# Fitting a nanobody to an acidic site on a DUF4259 protein

The site on this DUF4259 domain-containing protein posed a mixed chemical problem. Its helices and loops set leucine, valine and proline among many aspartates and glutamates, so a binder had to cover nonpolar surface while leaving the nearby carboxylates paired or in water.

Target sequence: MDKWNTGPFDNEEAAELLDDIKEGAVPLKELLPTKGHRYLESDHGALVVAMAHLAGGNLPEGISDDQVAELQTPEAKDLLRQSLEAVLADGTVSGLYTEWQQEGEAKLHEWKAKSHIDLA

Starting nanobody (VHH): QLQLVESGGGLVQAGGSMRLSCAASRNVIGGRRGWHRQAPGKQRELVAKIFFRKTNYADSVKGRFTISRDNTKNTVYLQMNSLKVEDTAVYYCAAYTFRDGQLYWGQGTQVTVSS

Computed backbone of the complex, before any changes:
């Protein structure tokens, strides 16, 4: 997966998501994993992290709350909270975790710290 | 259950073109679609995948094959140009839907490239 830093929007998947949101062309609810999801591939995990930050109010320049309203419902936040926990847990449930772990423990910890967000 | 049906395979001469289609029985907008192939005596290999708007290709087909999707028809296409004998294989479409959390396969369609 193409990434250039450890932040929640520092990868190609997140960048493409942000572009699509700005154009109004993405049904955000269709990107959410189900409650019973056992494994998140690295590209889906990257979208989960990005969507969790959008739902939590970390809006990059050019993104408004209206554009991400589908992510801010209690149902969407519940799914994102559970899915983000899985993405950041370990490599048995998260391909993205495995990719960062392969880059070393310092990068893994930095990525986990930047990706964590408390969704109320 | 999601069902995938491939079509468009057959016999084509080297240098020719062919388009494969993969129709899904329901909407898979929130998901990943792809094409794999398996030549006789070889393992199944990824040919192309589309996730959101991002496409990825195997090196052996890059520049010759194009994956695309039409969400209004729940269909994914593989446009294959400049075909070579080594492209001969059974081609399988695949879909991973985010909402089901499962990977689905089609039955496969034979592509035979003759010299």
């Amino acid at each position: 997966m193409d990434k250039w830093n450890t932040g929640p929007f520092d990868n190609e998947e997140a960048a493409e998501l942000l572009d699509d949101i700005k154009e109004g062309a993405v049904p955000l609810k269709e990107l959410l994993p189900t409650k019973g999801h056992r494994y998140l591939e690295s590209d889906h995990g990257a979208l989960v992290v990005a969507m969790a930050h959008l739902a939590g109010g970390n809006l990059p320049e050019g993104i408004s709350d209206d554009q991400v309203a589908e992510l801010q419902t209690p149902e969407a936040k519940d799914l994102l909270r559970q899915s983000l926990e899985a993405v950041l847990a370990d490599g048995t449930v998260s391909g993205l975790y495995t990719e960062w772990q392969q880059e070393g423990e310092a990068k893994l910890h930095e990525w986990k710290a930047k990706s964590h967000i408390d969704l109320a | 259950q999601l069902q995938l049906v491939e079509s468009g395979g057959g016999l084509v001469q080297a240098g020719g073109s062919m388009r494969l289609s993969c129709a899904a029985s329901r909407n898979v907008i929130g998901g990943r679609r792809g094409w794999h192939r398996q030549a006789p005596g070889k393992q199944r290999e990824l040919v192309a995948k589309i996730f959101f708007r991002k496409t990825n290709y195997a090196d052996s087909v890059k520049g010759r094959f194009t994956i695309s999707r039409d969400n209004t028809k729940n269909t994914v296409y593989l446009q294959m140009n400049s075909l070579k004998v080594e492209d001969t294989a059974v081609y399988y479409c695949a879909a991973y839907t985010f909402r089901d959390g499962q990977l689905y396969w089609g039955q496969g369609t034979q592509v035979t490239v003759s010299s």

All structures and binding effects were computed with a model, and none was measured. Numbering runs sequentially along each chain and follows no antibody scheme.

In the starting model, binder F51 lay against target E13, D43 and L47, binder F52 against target V26 and L31, and binder F98 against target L31 and H44. Around these rings, binder R32, R53, K54 and R99 formed salt bridges. Each step edited the parent sequence, meaning the best design up to that point.

## CDR1, CDR3 and the surface around target L31 and H44

Step 1 combined I29F with F98Q and was predicted to diminish binding. Binder I29 had rested on target P27, and F98 on target L31 and H44. The variant could not be placed reliably, so its contacts were unknown, but a polar amide was plausibly a poor substitute for a ring beside leucine.

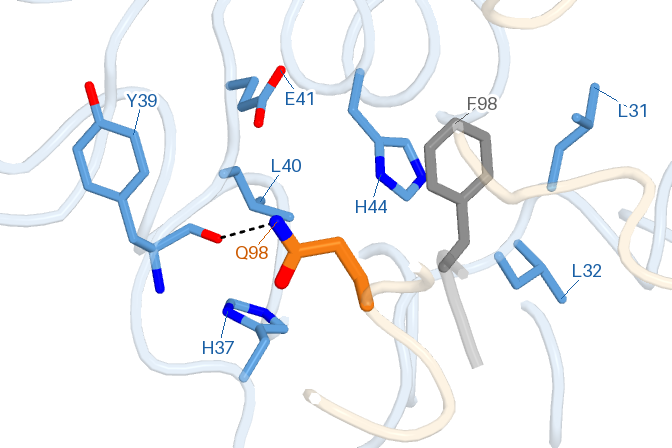
F98Q is shown near target L31, L32 and H44, with the old side chain gray, the new one orange and target residues blue. Each close-up shows one of several predicted models, with close polar atoms joined by dashes; some don't hold up in repeat predictions, and the text doesn't count them.

In step 2, G30E and Y96W lowered predicted binding. Binder G30 had only grazed target E30, as had binder Y96 with target Y39. No dependable pose emerged, although repulsion between the new glutamate and target E30 was one possible cause.

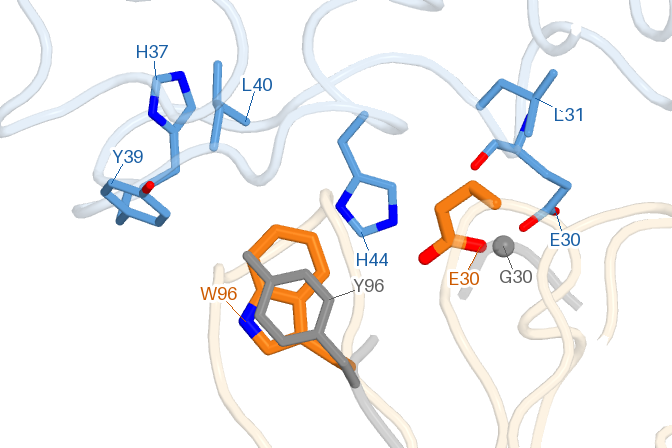
Y96W and G30E are shown with target E30, Y39 and H44.

G30A and R32E, in step 3, were also expected to diminish binding. Binder R32 had formed a salt bridge with target D43, so reversing its charge probably mattered more than adding a methyl group at position 30. The new geometry was too uncertain to confirm this.

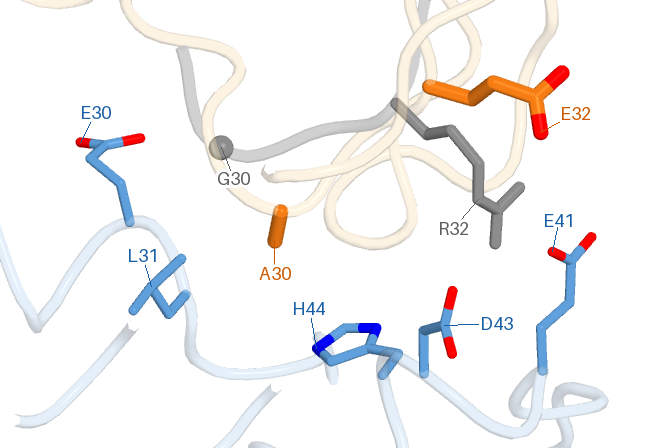
R32E and G30A appear beside target E30, E41 and D43.

Step 4 introduced F98P, D100Y and G101D, and modelled binding fell. Binder D100 had just brushed target T34, and G101 had no lasting partner. With no trustworthy pose, one could only suspect that proline cost the packing on target L31 and H44, or distorted CDR3 by restricting its backbone.

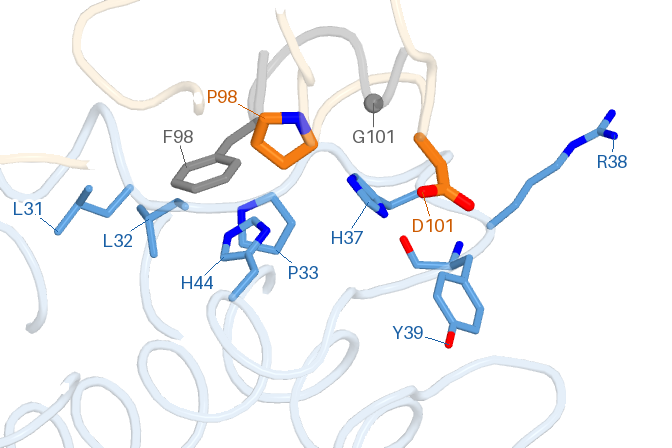
F98P and G101D are overlaid on the parent's pose near target L31, P33, R38 and H44.

Step 5, with R53K, F98M and G101V, left predicted binding about the same, and the parent sequence was retained. Lysine kept the charge with which binder R53 had engaged target D20 and E23, while methionine kept position 98 nonpolar. The pose was unresolved, and either mild edits or offsetting effects could have produced the tie.

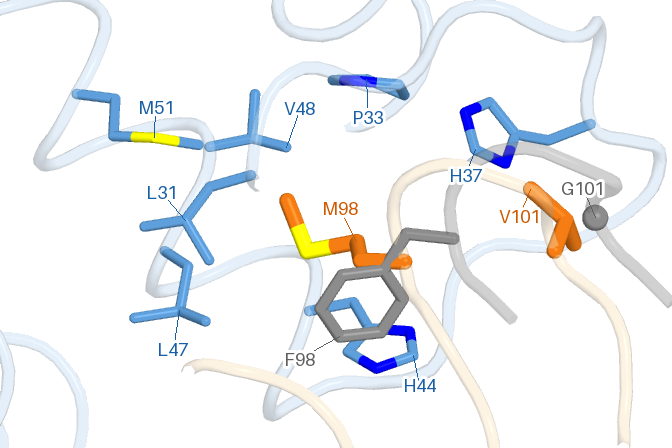
F98M and G101V are drawn with target L31, P33, H44 and L47.

The pairing of R53N and F98T in step 6 was predicted to diminish binding. Neutral asparagine could not keep the salt bridges to target D20 and E23, and threonine offered little surface to target L31 and H44. Either loss might have counted, but the variant had no reliable placement.

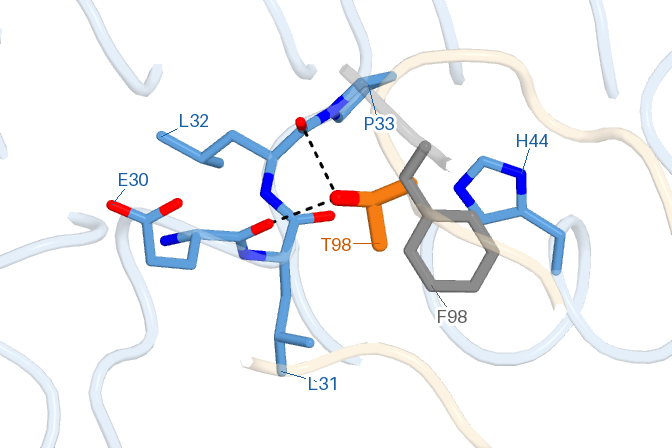
F98T is shown near target L31, P33 and H44.

Step 7 brought together G30S, R32Q and F98Y, which weakened computed binding. Glutamine removed the charge facing target D43, while serine and tyrosine added hydroxyls where the old residues had met target E30 and L31. The new contacts could not be established, so the responsible edit stayed unknown.

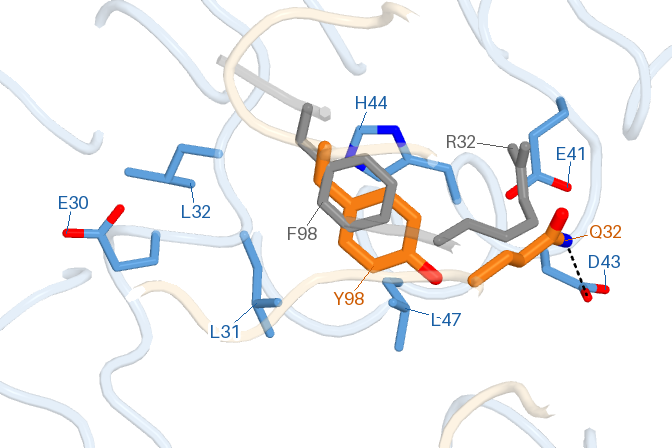
F98Y and R32Q appear with target L31, D43 and H44.

## CDR2 and the flanking salt bridges

In step 8, R32L, F52P and F98Y were predicted to diminish binding. Leucine could not form a salt bridge with target D43, and proline replaced the ring that had covered target V26 and L31. Lost charge pairing and a constrained CDR2 were reasonable suspects, though no firm pose supported them.

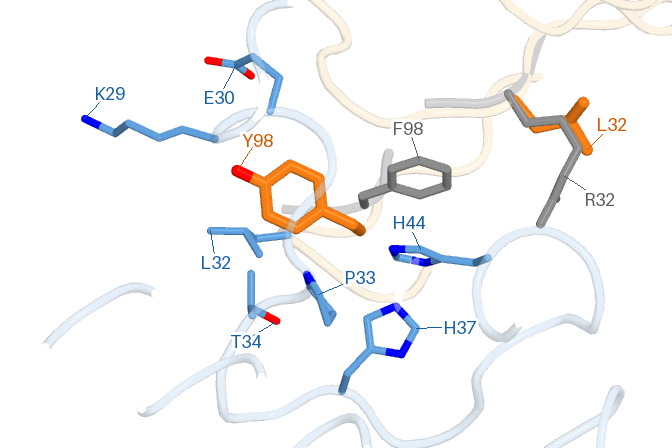
F98Y and R32L are laid onto the parent's pose near target E30, L32 and H44.

Predicted binding also dropped with Y96I and R99L in step 9. Binder Y96 had made only glancing contact, whereas R99 had paired with target E30 and both packed against and hydrogen-bonded to target T34. The variant's position was uncertain, but losing the positive charge was a likely cost.

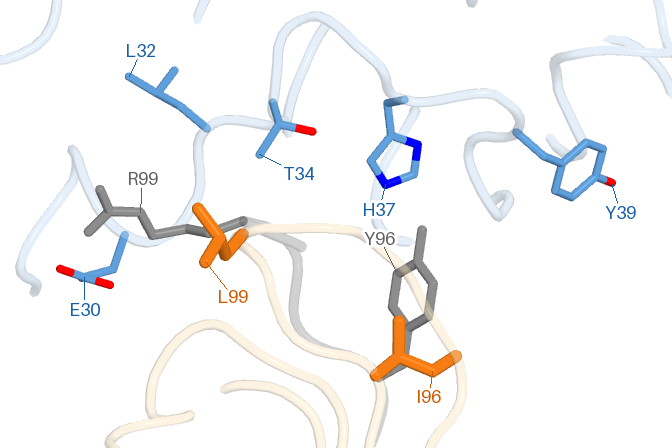
R99L and Y96I are superimposed on the parent's pose beside target E30, T34 and Y39.

Step 10 made the edits R32N, F51I and R99P, and was expected to diminish binding. It removed the positive partners of target D43 and E30 and shrank the side chain on target L47. Without a credible pose, these possible costs could not be separated.

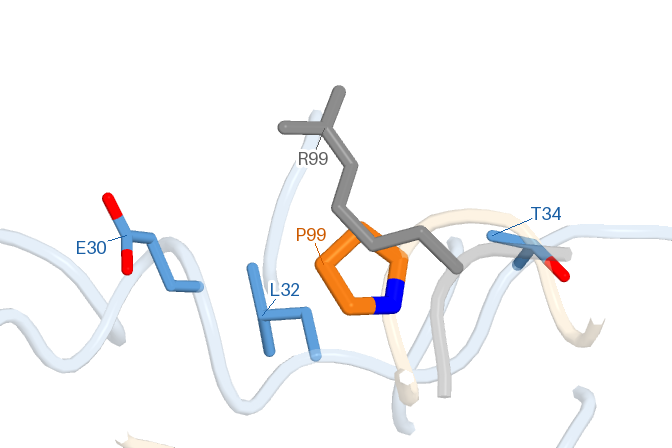
R99P is drawn with target E30, L32 and T34.

F52K, R53Q and D100H reduced modelled binding in step 11. Lysine put a charge where binder F52 had met nonpolar target V26 and L31, and glutamine removed one from beside target D20 and E23. The new contacts were unresolved, but the result suggested that the placement of positive charge mattered even on an acidic target.

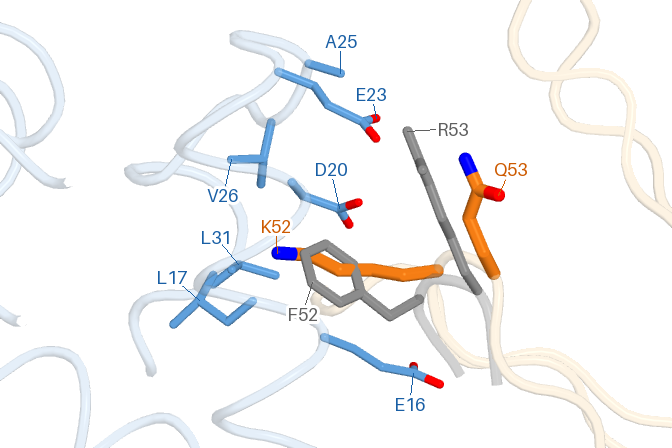
F52K and R53Q are overlaid on the parent's pose near target D20, E23, V26 and L31.

Step 12 paired F52I with F98T and was predicted to diminish binding, so the starting design remained the parent sequence. Both original rings had touched target L31. Smaller replacements may have left it poorly covered, although the model gave no dependable arrangement.

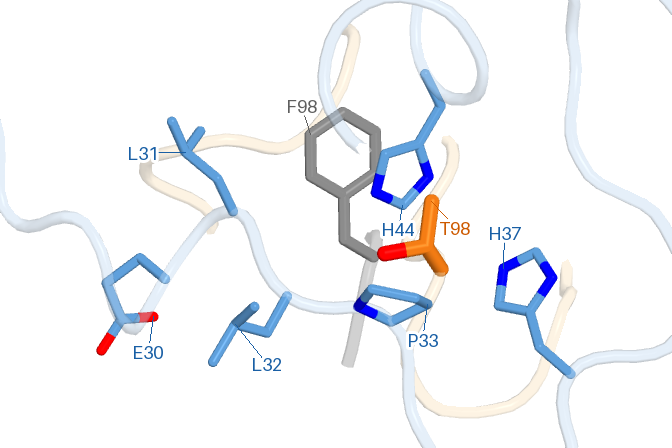
F98T is laid onto the parent's pose beside target L31, P33 and H44.

## The target surface from D20 to E41

Step 13 combined G30A, F52L and G101V and was predicted to boost binding greatly, making this variant the parent sequence. Binder A30 packed against target P27 and E30, where glycine had hardly made contact. Binder L52 leaned on target D20, whereas phenylalanine had met V26 and L31. Binder V101, at a previously unengaged position, settled against target P33, R38 and L40.

Elsewhere, binder R32 gained a salt bridge to target E41 and binder R99 added packing on target E30, while binder I29 left target P27. Replacing glycines with small nonpolar residues plausibly filled gaps at the interface. No edit earned the credit alone, since G30A had already appeared in a loss and G101V in a tie.

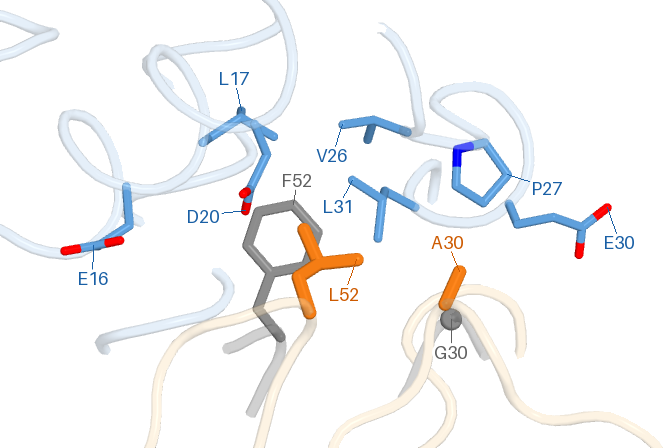
F52L and G30A are shown with target D20, V26, P27 and E30.

With R99K and L103W, step 14 boosted predicted binding, and both edits were carried forward. Binder K99 kept the salt bridge to target E30 and the backbone hydrogen bonding with T34. It stopped packing against target T34 but added a main-chain hydrogen bond with target K35. Binder W103 hydrogen-bonded to target E41, something an indole NH can do and the previously unengaged leucine side chain could not.

Binder R32 switched from target E41 to E13, binder R53 lost its salt bridge to target E23, and binder K54 lost packing on target E12. The new hydrogen bonds may have outweighed those losses.

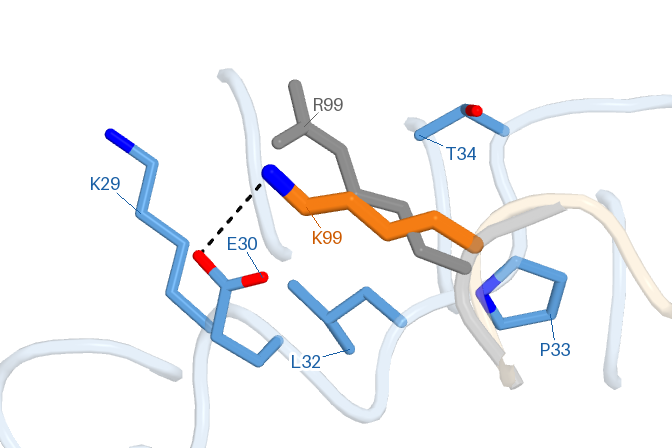
R99K appears beside target E30, P33 and T34.

## The aromatic core and CDR1

In step 15, F51L and F98M were predicted to diminish binding sharply, and neither was kept. In the parent sequence, binder F51 covered target L31 and L47, but leucine only skimmed target E13 and L47. Binder M98 held on to target L31 and H44 yet lost the ring's contact with L47.

Nearby, binder R32 lost its salt bridge to target E13 and packed on E41, while binder R53 traded packing on target E23 for a salt bridge. Thinner coverage of target L47 was a likely cause of the drop. Because F98M had also been part of the tie in step 5, its effect may have depended on the accompanying edits.

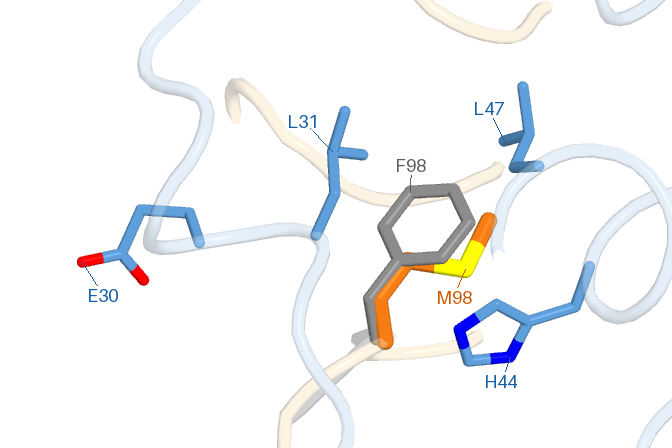
F98M is drawn with target L31, H44 and L47.

Step 16 introduced I29F and G31A, which were predicted to boost binding and entered the parent sequence. Neither binder position contacted the target steadily before or after, and binder R53 lost its packing and salt bridge with target D20. The contacts therefore did not explain the gain, though an effect on the shape of CDR1 was conceivable.

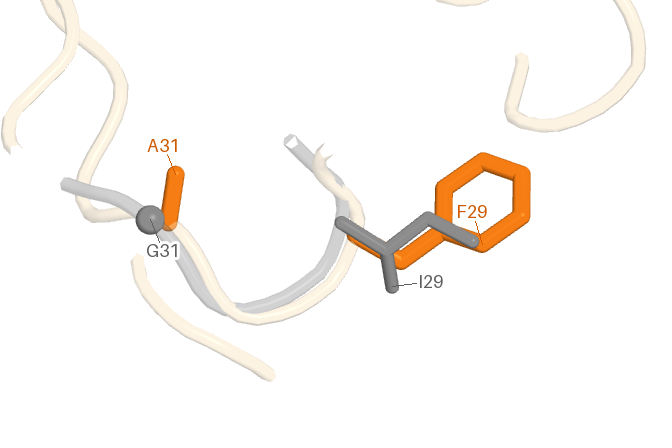
I29F and G31A are shown with no target residue close enough to draw.

## The interface as a whole

The best design came from step 16 and carried I29F, G30A, G31A, F52L, R99K, G101V and L103W. Its interface was modelled with confidence, and its predicted binding was far better than at the start.

Final nanobody: QLQLVESGGGLVQAGGSMRLSCAASRNVFAARRGWHRQAPGKQRELVAKIFLRKTNYADSVKGRFTISRDNTKNTVYLQMNSLKVEDTAVYYCAAYTFKDVQWYWGQGTQVTVSS

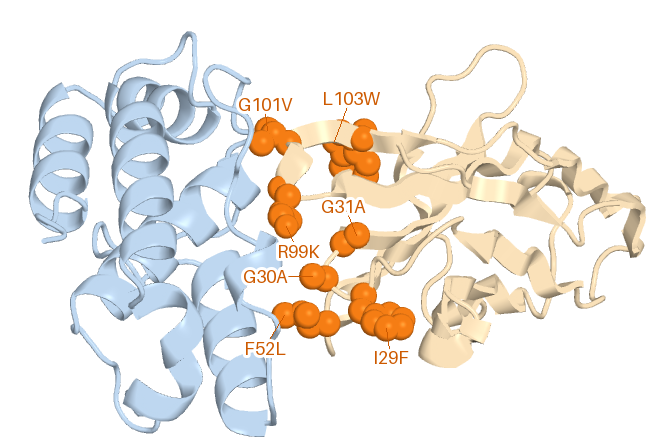
The whole final complex is shown with the target pale blue, the binder pale orange and the side chains that differ from the start as orange spheres.

The predictions favored an aromatic core, with binder F51 and F98 covering target L31 and L47, and binder Y96 and F98 meeting target H44. Around it they favored compact nonpolar side chains: binder A30 on target E30, binder L52 on target D20 and V26, and binder V101 on target P33, R38 and L40.

The preferred rim was basic and rich in hydrogen bonds. Binder R32 paired with target E13 and D43, binder K54 with target D19 and E23, and binder K99 with target E30. Hydrogen bonds joined binder R53 to the backbone of target D20, binder K99 to target T34, binder D100 and Q102 to target R38, and binder W103 to target E41.

Since edits always came in groups, the warnings applied to combinations. The predictions disfavored those that shrank both core rings, made binder position 98 polar, removed positive charge from positions 32, 53 or 99, added acids at 30 or 101, or put proline into the contacting loops. They favored keeping the core rings and their positive neighbors while extending contact at the edges.